The target is a response regulator from Paracoccaceae, possibly one domain of a larger protein.

Target sequence: MDDLRRILHVDDDEDILQIVQLSLGLIGGFTLLQCSSGAEAVAKAADFSPDLMLMDFMMPDMNGYATLVELRKNESLAHVPAIFMTAKNLATDFDETISAAVIGSIMKPFDPMELPGQVSELWAKNAAK

Starting minibinder: SRLEEIRKLLREQIEIIIDKYKKLKEAEDSGKSEEEIEKLKKEIKEGFKIWFELLEEKDELRQ

The site combines a hydrophobic patch (Ile16, Ile19, Leu22, Leu26, Ile27, Pro109, Phe110, Pro112, Met113) with Gln18 and two acidic groups, Asp13, Glu14 and Asp15, and Asp111 and Glu114. Two binder helices face it. All structures and effects on binding are computed, not measured.

Each round changes the baseline, the best design so far. Changed residues are the binder's, and the residues they touch are the target's.

Round 1 changes arginine 7 to glutamine, leucine 10 to tyrosine and lysine 58 to glycine. Arg7 forms salt bridges with Glu14 and Asp15, Lys58 with Asp13 and Asp15, and Leu10 rests against Asp15. Should binding be worse?

Result: Yes, it is predicted to be far worse. The binder cannot be placed reliably, plausibly because both positive charges facing these acids are gone.

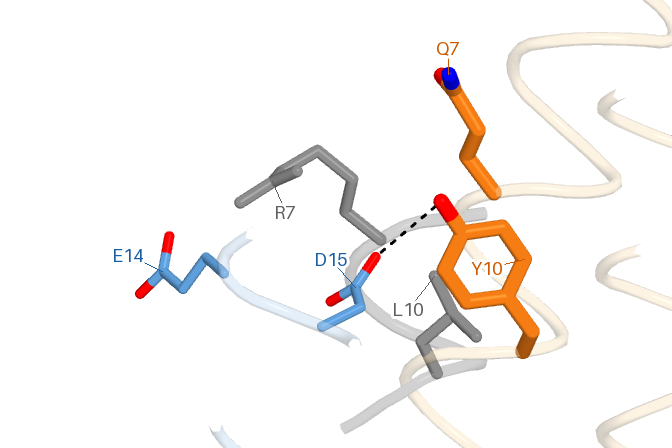
Arginine 7 to glutamine and leucine 10 to tyrosine near Glu14 and Asp15, with old side chains gray, new ones orange and target residues blue. Each close-up shows one of several predicted models, with close polar atoms joined by dashes; only those that persist from model to model count as bonds in the text.

Round 2 changes isoleucine 14 to threonine. Ile14, on the first helix, lies against Gln18 and Ile19. What is the net effect?

Result: A predicted loss in binding. Thr14 keeps Gln18 but loses Ile19, probably being too small and polar to cover it.

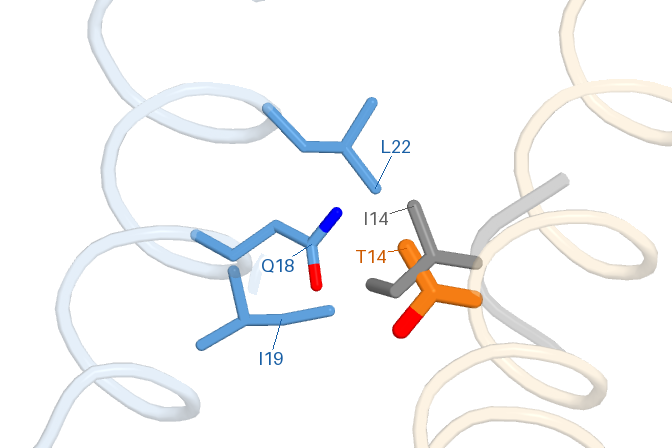
Isoleucine 14 to threonine, with Gln18, Ile19 and Leu22.

Round 3 changes tyrosine 21 to phenylalanine, isoleucine 44 to valine and lysine 45 to proline. Tyr21 touches Leu26 and Ile27, Ile44 touches Met113, and Lys45 pairs with Asp111 and Glu114. Does this outperform the baseline?

Result: No, it is expected to underperform. Phe21 and Val44 keep their partners, so suspicion falls on Pro45, which loses the salt bridges and may strain the second helix.

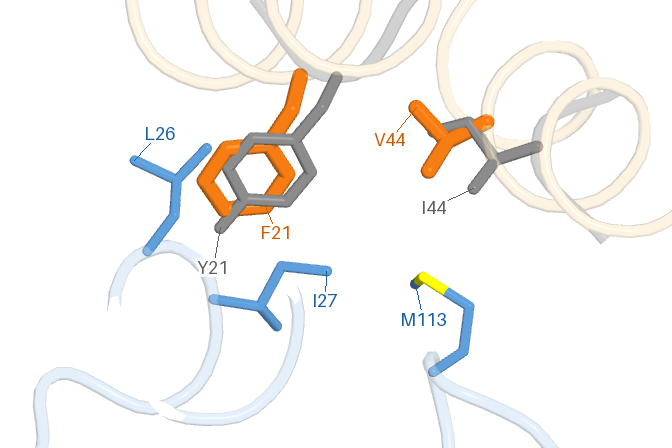
Tyrosine 21 to phenylalanine and isoleucine 44 to valine, with Leu26, Ile27 and Met113.

Round 4 changes isoleucine 14 to histidine, at the contact with Gln18 and Ile19. Does this damage binding?

Result: It does; predicted binding suffers greatly. His14 trades both partners for Leu22. A polar ring seems a poor fit beside Ile19.

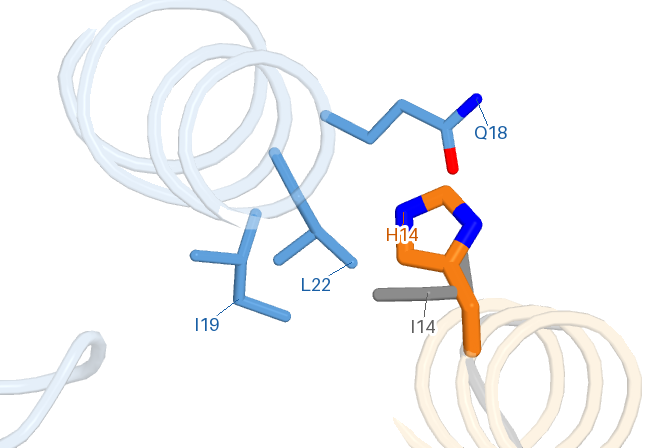
Isoleucine 14 to histidine, with Gln18, Ile19 and Leu22.

Round 5 changes leucine 10 to phenylalanine, isoleucine 18 to alanine and arginine 62 to glutamine. Leu10 touches Asp15, Ile18 touches Leu22, and Arg62 grazes Asp13. What would happen to binding?

Result: It is predicted to weaken sharply. Phe10 still meets Asp15, but Ala18 hardly reaches Leu22 and Gln62 has no steady partner. Thinner hydrophobic cover may contribute.

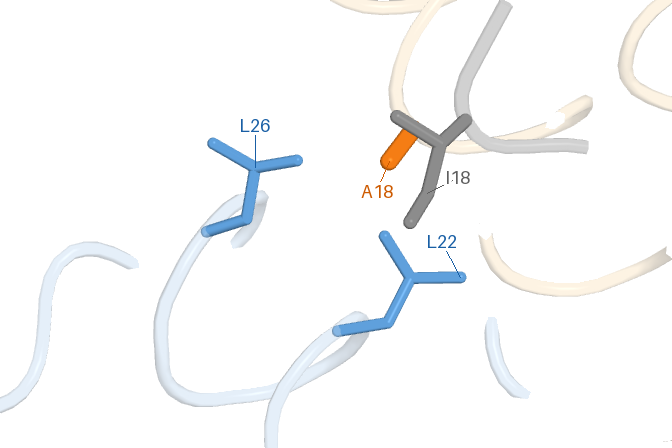
Isoleucine 18 to alanine, with Leu22 and Leu26.

Round 6 changes isoleucine 18 to valine, beside Leu22. How well does this variant bind?

Result: About as well as before, by prediction, and the baseline stays. Val18 meets Leu22 and Leu26, so a smaller branched side chain apparently suffices.

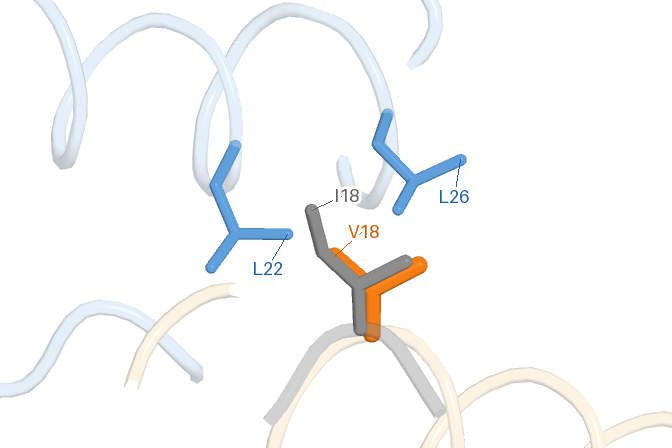
Isoleucine 18 to valine, with Leu22 and Leu26.

Round 7 changes arginine 11 to leucine, phenylalanine 48 to methionine and leucine 55 to asparagine. Arg11 brushes Gln18, Phe48 touches Ile19, Leu22, Pro112 and Met113, and Leu55 covers Ile16. Should binding be worse?

Result: Yes, modelled binding is worse. Leu11 and Met48 preserve their contacts, while polar Asn55 only skims Ile16 and nearby acids, a possible cause.

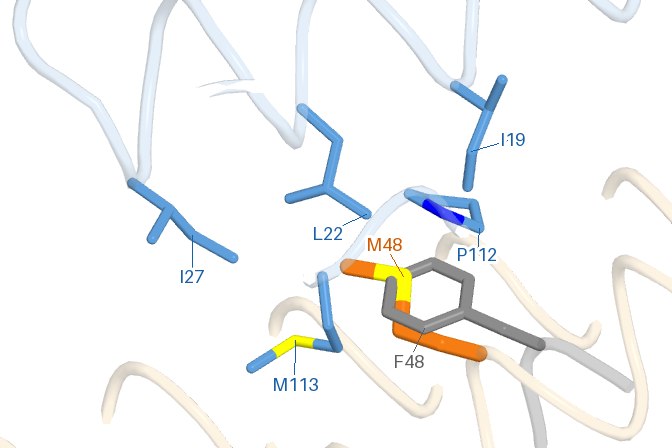
Phenylalanine 48 to methionine, with Ile19, Leu22, Ile27, Pro112 and Met113.

Round 8 changes tryptophan 51 to lysine, phenylalanine 52 to valine and aspartate 59 to arginine. Trp51 covers Asp15, Ile16 and Ile19; Phe52 covers Pro109, Phe110 and Pro112; Asp59 sits near like-charged Asp13. What is the net effect?

Result: A large predicted loss, with no dependable placement. Losing both aromatic surfaces probably outweighs any relief of charge repulsion.

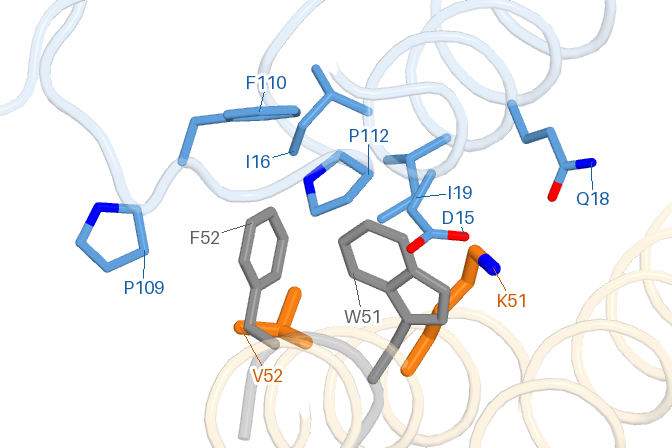
Tryptophan 51 to lysine and phenylalanine 52 to valine, with target residues including Ile16, Ile19, Phe110 and Pro112.

Round 9 changes isoleucine 14 to alanine, tyrosine 21 to aspartate and aspartate 59 to glutamate. Ile14 touches Gln18 and Ile19, Tyr21 touches Leu26 and Ile27, and Asp59 neighbors Asp13. Does this outperform the baseline?

Result: No, it is expected to fall far short. Ala14 loses Ile19, Asp21 loses Ile27, and Glu59 keeps the like-charge pairing. Lost hydrophobic contact is the likely cost.

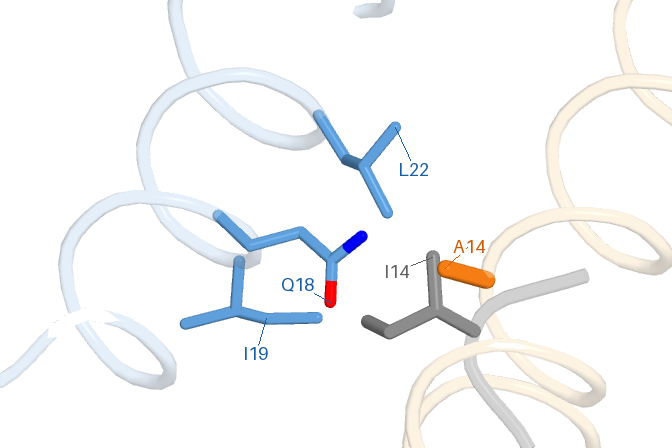
Isoleucine 14 to alanine, with Gln18, Ile19 and Leu22.

Round 10 changes arginine 7 to lysine, leucine 10 to asparagine and lysine 45 to tyrosine. Arg7 pairs with Glu14 and Asp15, Leu10 touches Asp15, and Lys45 pairs with Asp111 and Glu114. Does this damage binding?

Result: It does, severely, in the prediction. Lys7 and Tyr45 find no steady partners, and Asn10 scarcely reaches Asp15. Losing salt bridges at both ends may explain it.

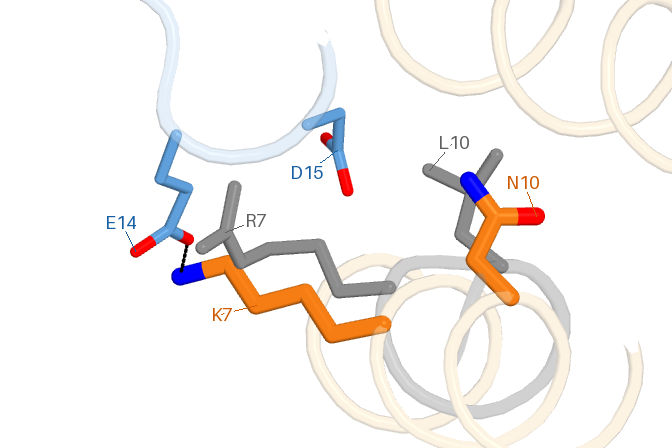
Arginine 7 to lysine and leucine 10 to asparagine, with Glu14 and Asp15.

Round 11 changes lysine 58 to arginine. Lys58 bridges Asp13 and Asp15. What would happen to binding?

Result: It is predicted to improve, and this becomes the baseline. Arg58 keeps both salt bridges, and its broad guanidinium group may span the two acids better. Elsewhere, binder Ile14 gains Leu22 and Phe48 gains Ile27, while Ile18 loses Leu22 and Trp51 loses Ile16.

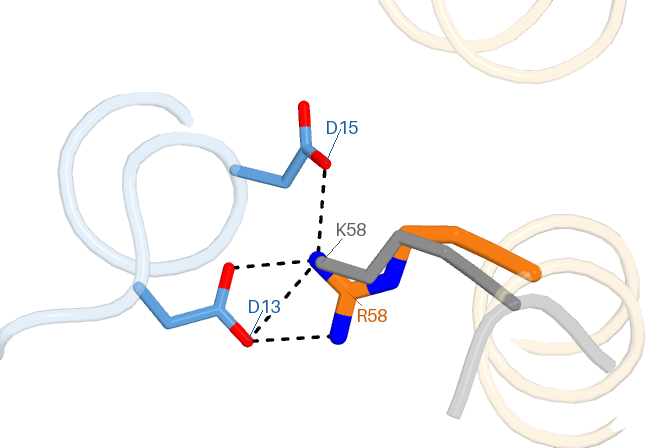
Lysine 58 to arginine, with Asp13 and Asp15.

Round 12 changes tyrosine 21 to glycine, lysine 45 to arginine and phenylalanine 48 to tyrosine. Tyr21 touches Leu26 and Ile27, Lys45 pairs with Asp111, and Phe48 spans Ile19, Leu22, Ile27, Pro112 and Met113. How well does this variant bind?

Result: Far less well, by prediction. Arg45 bridges Asp111 and Glu114, and Tyr48 hydrogen-bonds to the backbone of Phe110. But Tyr48 leaves Leu22, Ile27 and Met113, and Gly21 offers almost no contact, so the new polar bonds probably cannot repay the lost packing.

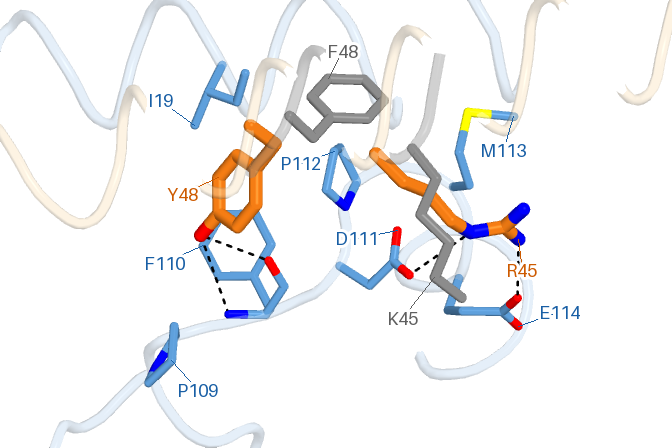
Lysine 45 to arginine and phenylalanine 48 to tyrosine, with target residues including Phe110, Asp111 and Glu114.

Round 13 changes isoleucine 44 to valine, lysine 45 to tyrosine and phenylalanine 48 to isoleucine. Ile44 touches Met113, Lys45 pairs with Asp111, and Phe48 spans the hydrophobic patch. Should binding be worse?

Result: No, it is predicted to be better, and all three changes join Arg58 in the baseline. Val44 keeps Met113, and Ile48 retains only Pro112 and Met113. Tyr45 hydrogen-bonds to Asp111 and Glu114 and lies against Met113. It had no steady partner in round 10, so its fit probably depends on the rest of the design; no single change can take the credit.

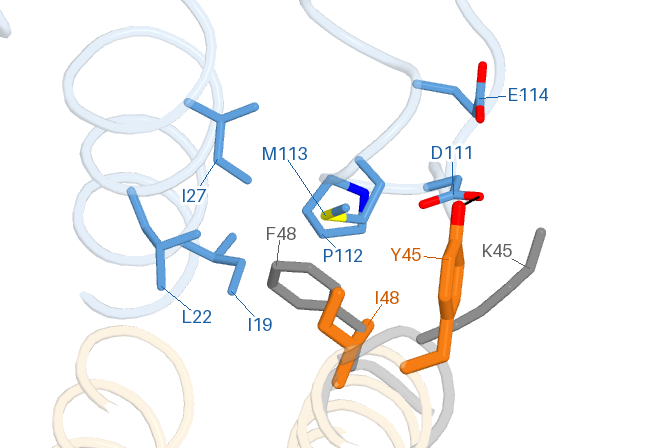
Lysine 45 to tyrosine and phenylalanine 48 to isoleucine, with target residues including Asp111, Pro112, Met113 and Glu114.

Round 14 changes leucine 10 to glutamine, valine 44 to alanine and isoleucine 48 to valine. Leu10 touches Asp15, Val44 touches Met113, and Ile48 touches Pro112 and Met113. What is the net effect?

Result: A large predicted loss. The binder shifts, Gln10 only grazes Asp15, and both Ala44 and Val48 lose Met113, perhaps being too short to hold it.

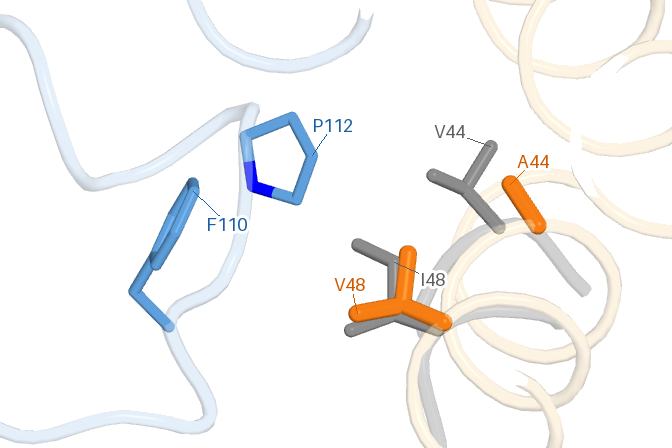
Valine 44 to alanine and isoleucine 48 to valine near Phe110 and Pro112, with the old binder laid onto the new pose.

Round 15 changes arginine 7 to phenylalanine, isoleucine 14 to methionine and arginine 58 to methionine. The arginines engage Asp13, Glu14 and Asp15; Ile14 touches Gln18, Ile19 and Leu22. Does this outperform the baseline?

Result: No, it is expected to do far worse, and its placement is uncertain. As in round 1, removing both positive charges is a likely cause.

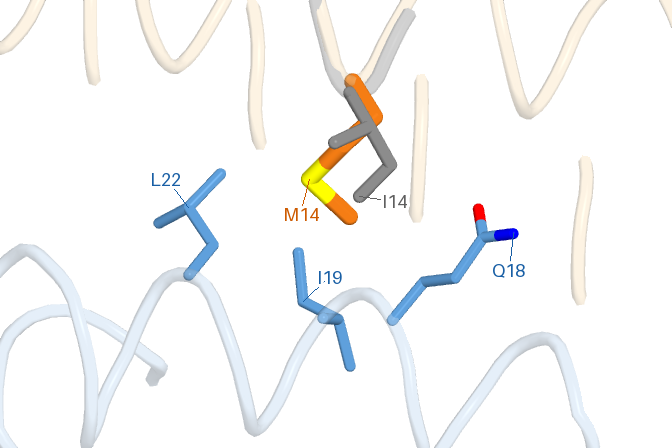
Isoleucine 14 to methionine near Gln18, Ile19 and Leu22, with the variant laid onto the earlier pose.

Round 16 changes leucine 10 to glutamate, at the contact with Asp15. Does this damage binding?

Result: It does; predicted binding suffers badly, and no reliable arrangement emerges. Glu10 presumably repels Asp15 while giving up leucine's nonpolar contact.

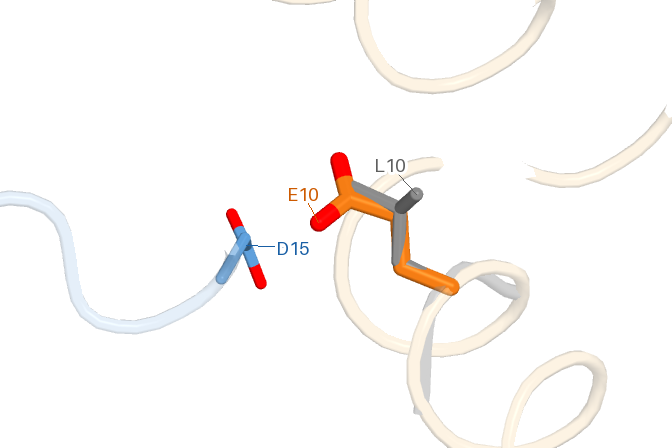
Leucine 10 to glutamate near Asp15, with the variant laid onto the earlier pose.

Round 17 changes isoleucine 48 to leucine. Ile48 touches Pro112 and Met113. What would happen to binding?

Result: Little change is predicted, and the baseline stays. Leu48 keeps only Pro112, and binder Tyr45 loses its hydrogen bond to Glu114, so neither lost contact seems essential.

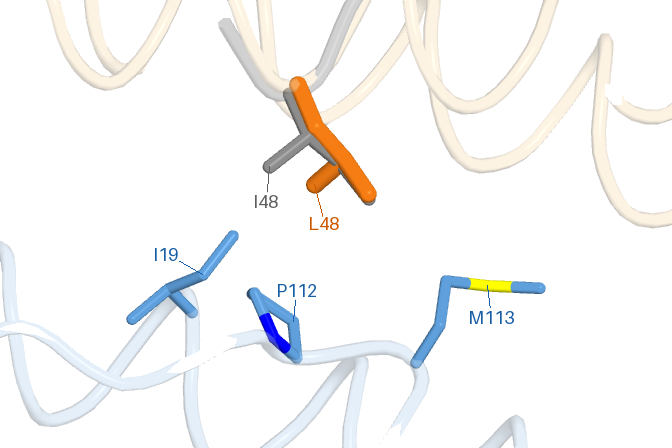
Isoleucine 48 to leucine, with Ile19, Pro112 and Met113.

Round 18 changes leucine 10 to proline, arginine 11 to histidine and isoleucine 18 to threonine. Leu10 touches Asp15, Arg11 brushes Gln18, and Ile18 touches Leu22 and Leu26. How well does this variant bind?

Result: Far less well, by prediction. His11 hydrogen-bonds to Gln18, but Pro10 and Thr18 make only glancing contacts. Binder Arg7 loses its salt bridges, possibly because proline distorts the helix.

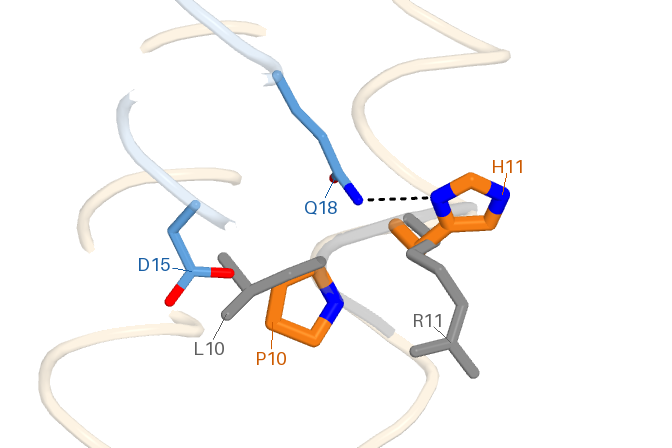
Leucine 10 to proline and arginine 11 to histidine, with Asp15 and Gln18.

The best design comes from round 13 and carries Val44, Tyr45, Ile48 and Arg58. Its interface is confidently modelled, and it is predicted to bind far better than the start.

Final sequence: SRLEEIRKLLREQIEIIIDKYKKLKEAEDSGKSEEEIEKLKKEVYEGIKIWFELLEERDELRQ

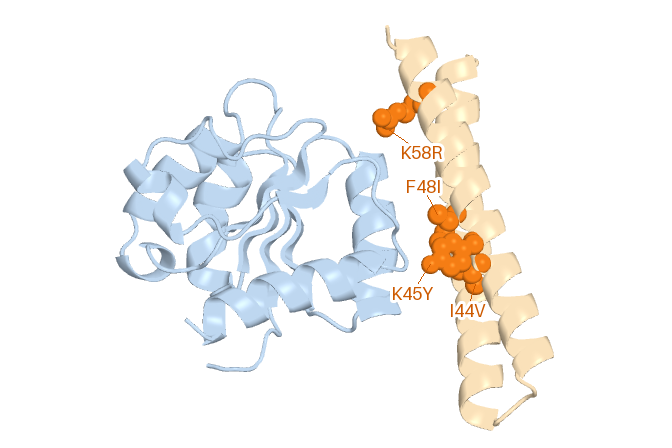
The final complex, with the target pale blue, the binder pale orange and the side chains that differ from the start as orange spheres.

For this target, the predictions favor arginines at binder positions 7 and 58 facing Asp13, Glu14 and Asp15, with leucine at 10. They favor hydrophobic cover along the target's helix: isoleucine at 14 and 17, isoleucine or valine at 18, and an aromatic ring at 21. Around Pro112 and Met113, they favor Val44 and Tyr45 together with isoleucine or leucine at 48. Trp51 and Phe52 appear worth keeping, though they were only changed together. The predictions argue against an acid at 10 and polar residues at 14 and, less directly, against helical prolines, removing both positive charges, or shrinking hydrophobic contacts to alanine or glycine.